# Mutating a nanobody against a DUF1330 domain-containing protein

Our target is a DUF1330 domain-containing protein from Roseobacteraceae.

Target sequence: MVFRVTVHLWQTPGAARAFRQFEDQAMEIMRGYGAEITVEVPEGAEVPDEIHHLTFPSPAEFTAYRLDHRLQDLAPLREQGVQKTALFWPDGPPEA

Starting nanobody, numbered sequentially along the chain: EVQLVESGGGLVQAGGSLRLSCVASGIDIKDNSMAWYRQPPGNERDWVATIFKRSTSYADSVKGRFTVSRDNAKNTLYLQMNSLEPEDTATYYCWDDEEFIWGQGTLVTVSS

Predicted complex (target, then binder):
Amino acid sequence: MVFRVTVHLWQTPGAARAFRQFEDQAMEIMRGYGAEITVEVPEGAEVPDEIHHLTFPSPAEFTAYRLDHRLQDLAPLREQGVQKTALFWPDGPPEA
Amino acid sequence: EVQLVESGGGLVQAGGSLRLSCVASGIDIKDNSMAWYRQPPGNERDWVATIFKRSTSYADSVKGRFTVSRDNAKNTLYLQMNSLEPEDTATYYCWDDEEFIWGQGTLVTVSS
């Protein structure tokens, strides 16, 4: 029923403001699709800066979020603030 | 090395058509969120179209005229542009939303 995504995020060095601005806006959009978000901040030399555990009501809401034009409009900010992401699929990838 | 390389731009008369290609290398774009953006001369990049899985989304200014598609076997993203207008003049960029990678851009000039 629910659809889970785990995202590992690495901030661009020196771009903490842009990183936070992008993430805050993206999370607001996700919540509009019913997503629940848990943020983990691991410590260590070779770990992501943040880990986000996302739970959407279904795969359809996740897909709609990914296509939302407000998220697409944030691409320049995302490029500035987010160095890298990696996605993990606890329930398998969407439309697998 | 991961690259996106656009091609297919050029000079075209208003009302004409062009098909842009974006060939990916070093990554597999299957099922990635991929997008086209455009940058008119002297302006910021504007979103044009996105494809994720089989779902597509378009900016209002291009709906009904532009079509984004993907050929996974060729690792290539396409933008079919019909009924071109001078306001469509811009450098068109391919973007991979999963890898945070832009292409180099391909110039489209639409003359009256």

Every structure and every change in binding here is a computer prediction, not a measurement.

## Trial 1: T50I and F100N

We begin with T50I in the binder's CDR2 and F100N in its CDR3, and get a predicted loss. One mutation removes a hydroxyl, and the other swaps an aromatic ring for an amide. Neither design docks reliably, so contacts cannot tell us why. The starting sequence remains our template, the best design so far.

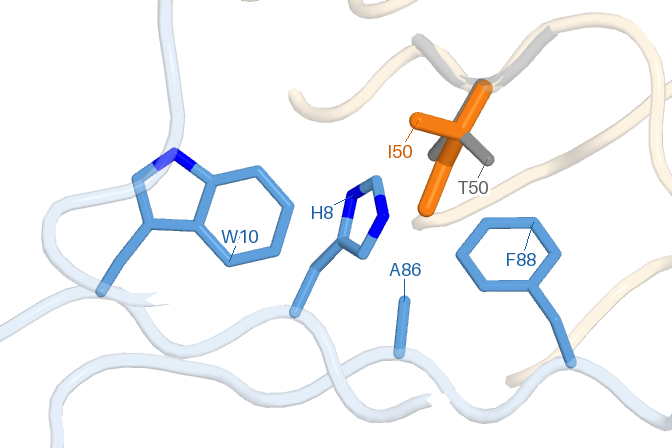
T50I near target H8, W10, A86 and F88, with old side chains gray, new ones orange and target residues blue. These views use one predicted model apiece and draw its polar contacts as dashes; some don't hold up in repeat predictions, and the text doesn't count them.

## Trial 2: F52Q and S55Y

F52Q and S55Y give a predicted loss. In effect, CDR2 gives up a ring at one position and acquires one at another. The binder's placement stays uncertain, and we keep the template.

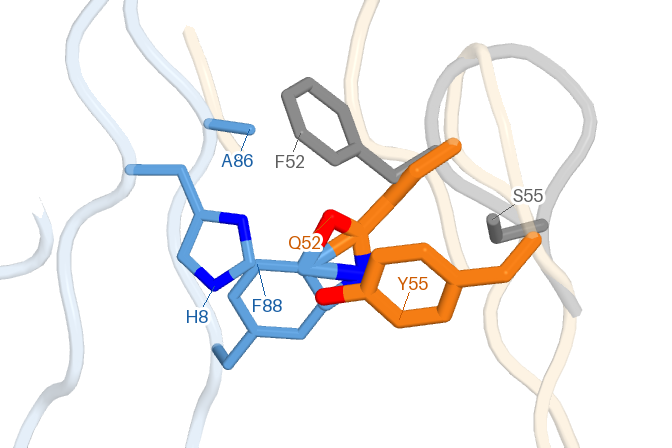
F52Q and S55Y with target H8, A86 and F88.

## Trial 3: S55G and D97H

With S55G and D97H, we see a predicted loss. Glycine allows CDR2 more flexibility, while histidine removes a negative charge from CDR3. Again, there is no dependable interface to interpret.

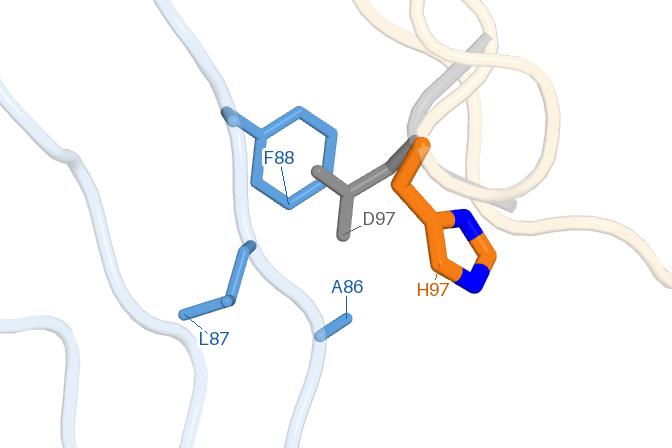
D97H beside target A86, L87 and F88.

## Trial 4: F52L, D97K and F100Y

Together, F52L, D97K and F100Y produce a predicted loss. They shrink a hydrophobic side chain in CDR2, then reverse a charge and add a hydroxyl in CDR3. The docking remains unresolved, leaving the cause open.

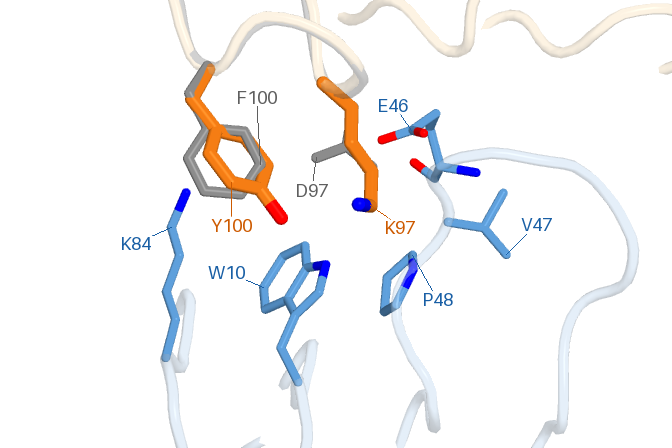
D97K and F100Y with target W10, E46, V47, P48 and K84.

## Trial 5: W95K and F100Y

Pairing W95K with F100Y brings a predicted loss. A flexible, charged lysine replaces the broad tryptophan ring in CDR3, but without a trustworthy complex we cannot separate its effect from the tyrosine's.

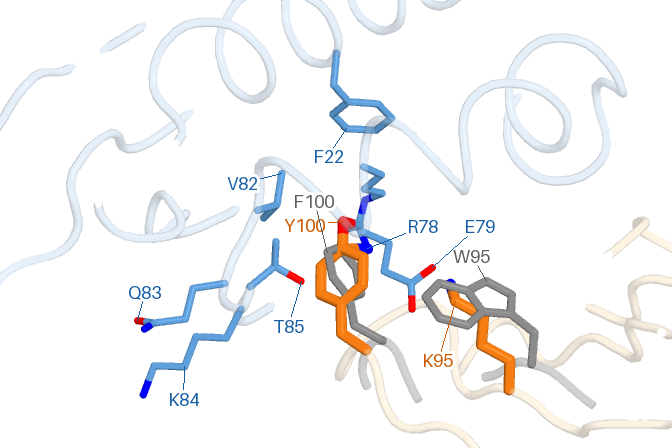
W95K and F100Y with target F22, R78, E79 and V82 through T85.

## Trial 6: A35N and K53Y

For A35N in CDR1 and K53Y in CDR2, the result is a predicted loss. Both new side chains can form hydrogen bonds, yet the model establishes no partners for them. The template stands.

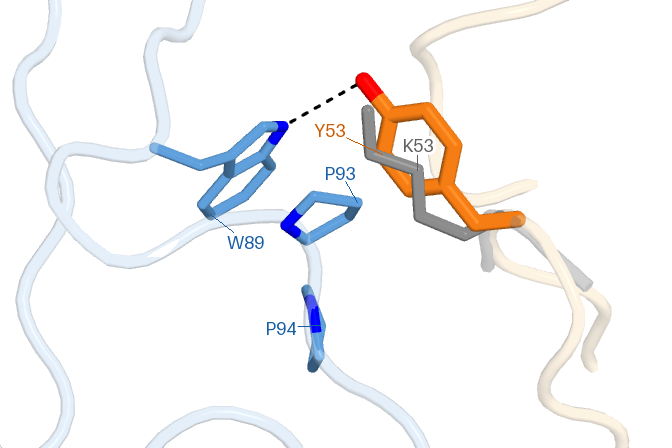
K53Y near target W89, P93 and P94.

## Trial 7: F52Y and S57Y

F52Y and S57Y put two tyrosines into CDR2, for a predicted loss. Tyrosine is common in antibody binding sites, but these two leave the binder's position as uncertain as before.

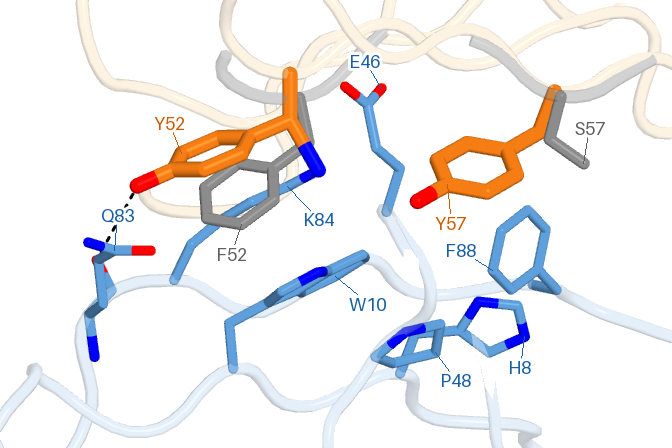
F52Y and S57Y with target H8, W10, E46, P48, Q83, K84 and F88.

## Trial 8: S55M, E98D and F100V

Now we take S55M, E98D and F100V, and get a predicted gain. The binder, previously hard to place, settles into a defined site.

In CDR2, M55 rests against the target's helical T63. In CDR3, D98 forms a salt bridge with target R66 and reaches a strand, touching L87 and hydrogen-bonding through its backbone to T85. V100 nestles among target R78, E79, V82 and K84.

The shorter acid and smaller hydrophobic side chain may help CDR3 fit between helix and strand, though no single mutation can take the credit. All three enter the template.

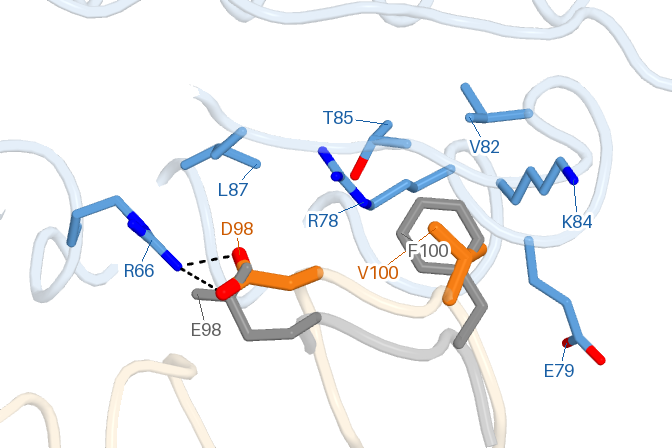
E98D and F100V with target R66, R78, E79, V82, K84, T85 and L87.

## Trial 9: M55L, E99D and V100I

M55L, E99D and V100I add up to a predicted loss. In the template, M55 meets target T63, E99 grazes target Q83 and K84, and V100 fills the space by target V82. All three swaps are conservative, yet the model can no longer place the binder. Shape may matter as much as chemical class, and we discard them.

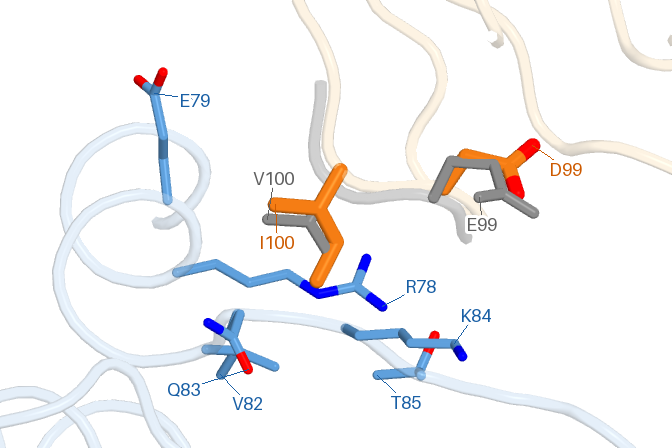
E99D and V100I with target R78, E79 and V82 through T85.

## Trial 10: K53R, D97E and V100F

A large predicted loss follows K53R, D97E and V100F. Beforehand, K53 hydrogen-bonds to the backbone of target P94, and D97 forms a salt bridge with target R78. Both charges survive the swaps, but the docking becomes unreliable. The longer acid or the ring restored at 100 may crowd CDR3, though we cannot isolate either.

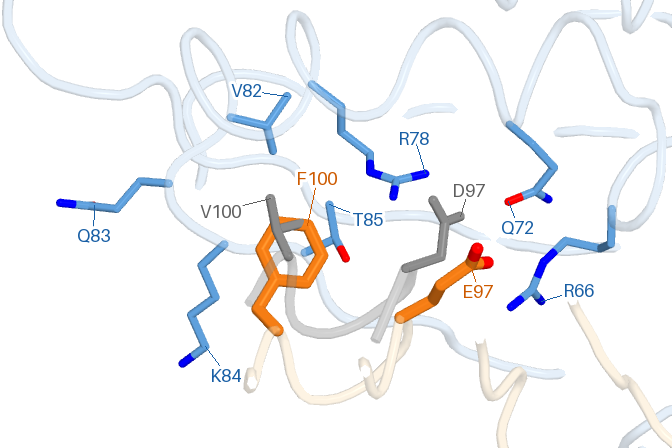
D97E and V100F with target R66, Q72, R78 and V82 through T85.

## Trial 11: S33A, T50D and V100A

S33A, T50D and V100A lead to a large predicted loss. The template's S33 only brushes target R66, whereas T50 lies against target L67 and Q72 and hydrogen-bonds to the latter. The variant has no clear binding position. Plausibly, a charge next to that leucine is costly, and alanine at 100 covers too little of valine's patch.

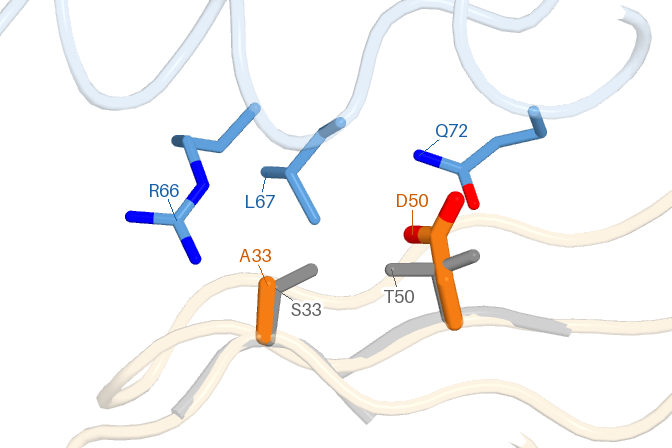
S33A and T50D overlaid on the template's complex, with target R66, L67 and Q72.

## Trial 12: K53R and D97Y

K53R and D97Y yield a large predicted gain. R53 does what the lysine did, touching target P94 and hydrogen-bonding to its backbone. Y97 gives up the salt bridge with target R78 but keeps its backbone hydrogen bond to that residue, and now lies among target F22, R66, L71 and R78.

Why might that help? Phenylalanine, leucine and the carbon stems of two arginines offer a good setting for an aromatic ring. The contacts point toward Y97, although it is never tested alone.

Elsewhere, binder S33 picks up a hydrogen bond to target R66, and binder R54 one to the backbone of target A96, while D98 loses touch with target L87. Both mutations join the template.

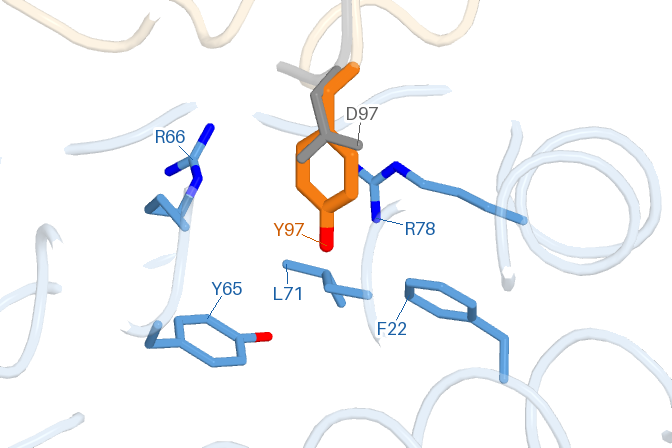
D97Y among target F22, Y65, R66, L71 and R78.

## Trial 13: Y97M, E99D and V100F

Changing CDR3 with Y97M, E99D and V100F causes a large predicted loss, and the complex becomes uncertain. E99 has little contact to lose, so suspicion falls on the other two. Methionine lacks the flat face that tyrosine offers the pocket at target F22, and phenylalanine may overfill valine's site. We keep the template.

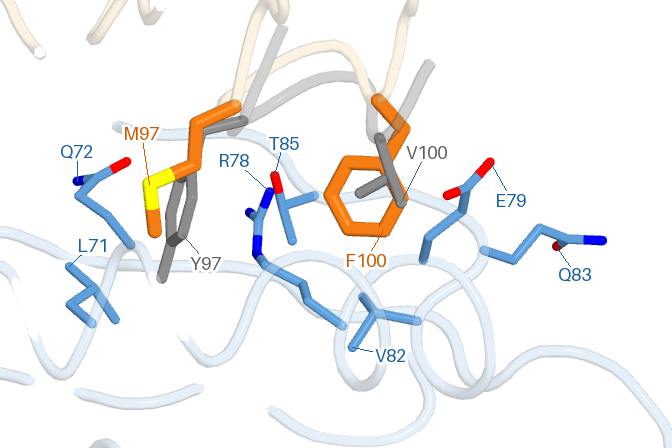
Y97M and V100F with target L71, Q72, R78, E79, V82, Q83 and T85.

## Trial 14: T50W, Y97D and E99L

From T50W, Y97D and E99L comes a large predicted loss. Tryptophan brings bulk where threonine fits against target L67 and Q72, aspartate withdraws the ring from its pocket, and leucine replaces a peripheral charge. With no credible pose left, we can only suspect that disturbing two well-connected positions is too much.

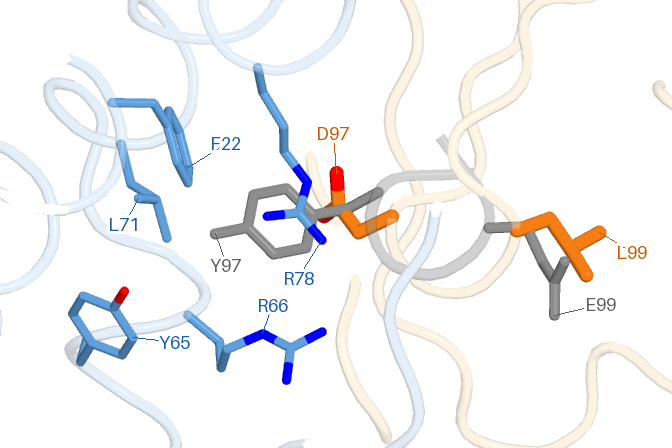
Y97D and E99L overlaid on the template's complex, with target F22, Y65, R66, L71 and R78.

## Trial 15: R54F and D98W

R54F and D98W also register a large predicted loss, but this time we can read the new contacts. F54 loses the arginine's hydrogen bond to target A96 and only skims target E95. W98 keeps the backbone bonds to target T85 and leans on target R66 and L87, but cannot form aspartate's salt bridge with R66. Binder W95 also slips away from target R78. Aromatic surface apparently fails to make up for these polar links.

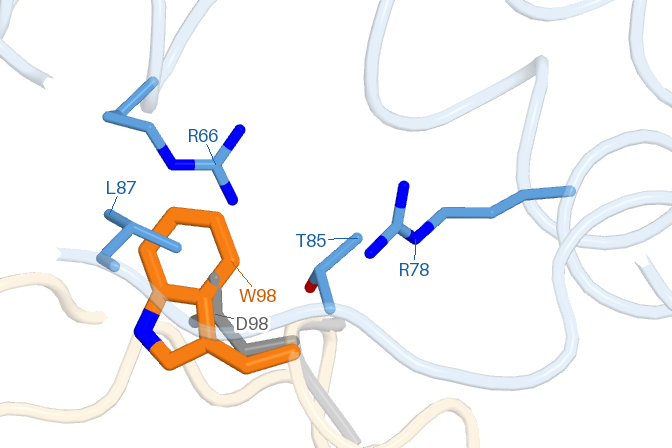
D98W with target R66, R78, T85 and L87.

## Trial 16: I51D, F52T and S57R

In CDR2, I51D, F52T and S57R amount to a large predicted loss. The template's I51 hardly reaches target L67, but F52 spans target F62, T63, R66 and P94, and S57 hydrogen-bonds to the backbone of L67. The variant cannot be placed reliably. Threonine is probably too small to replace the ring, and the new charges may disturb the loop.

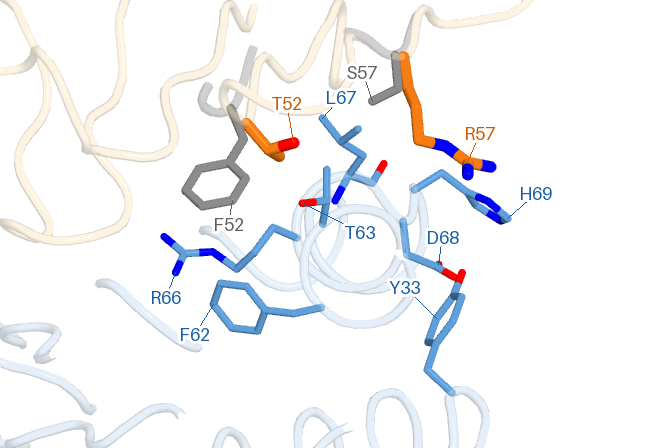
F52T and S57R overlaid on the template's complex, with target Y33, F62, T63 and R66 through H69.

## Trial 17: M55L, D98S and V100E

We get a large predicted loss with M55L, D98S and V100E, and the docking is again unclear. Leucine reshapes the contact with target T63, serine removes the charge paired with target R66, and glutamate puts an acid where valine touches target E79. Lost attraction and added repulsion could both contribute.

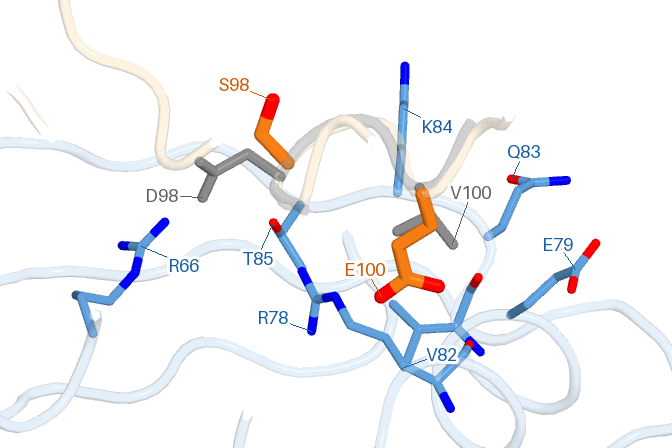
D98S and V100E overlaid on the template's complex, with target R66, R78, E79 and V82 through T85.

## Trial 18: S33E, I51F and Y97L

S33E, I51F and Y97L return a large predicted loss, with no dependable pose. Glutamate might pair with target R66, but it is much longer than the serine that hydrogen-bonds there. Phenylalanine enlarges a marginal contact position, and leucine, like methionine earlier, may be a poor substitute for the ring at 97.

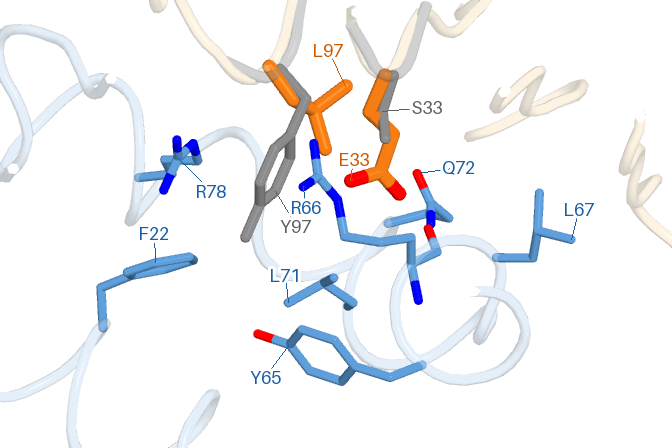
S33E and Y97L overlaid on the template's complex, with target F22, Y65, R66, L67, L71, Q72 and R78.

## The best design

The template from trial 12 is best overall, carrying K53R, S55M, D97Y, E98D and F100V. It shows a large predicted gain over the start, and its interface is modelled with confidence.

Final sequence: EVQLVESGGGLVQAGGSLRLSCVASGIDIKDNSMAWYRQPPGNERDWVATIFRRMTSYADSVKGRFTVSRDNAKNTLYLQMNSLEPEDTATYYCWDYDEVIWGQGTLVTVSS

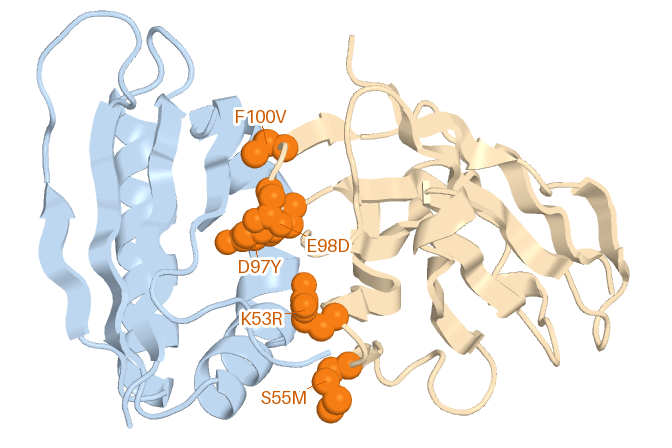
The final complex, with the target pale blue, the binder pale orange and the mutated side chains as orange spheres.

## What this target wants

The predictions favor a binder that covers the target's helical surface from F62 to E79 and reaches the neighboring strand. In CDR3, that means tyrosine at 97 for the pocket by target F22 and L71, aspartate at 98 for target R66 and T85, and a compact valine at 100 beside target V82. Binder W95 adds a broad contact with target A75, R78 and E79.

In CDR2, they favor phenylalanine at 52, methionine at 55, and arginines at 53 and 54 that bond to the backbone of the target's tail. Small hydroxyl side chains at binder positions 33, 50 and 57 supply further hydrogen bonds. The framework contributes too, though we never vary it: Y37, W47 and W102 line the target between H69 and E79.

Because the mutations come in groups, advice on any one position is an inference. Still, the predictions argue against removing the rings at 52 and 97, neutralizing 98, resizing or charging 100, and putting bulk or charge at 50.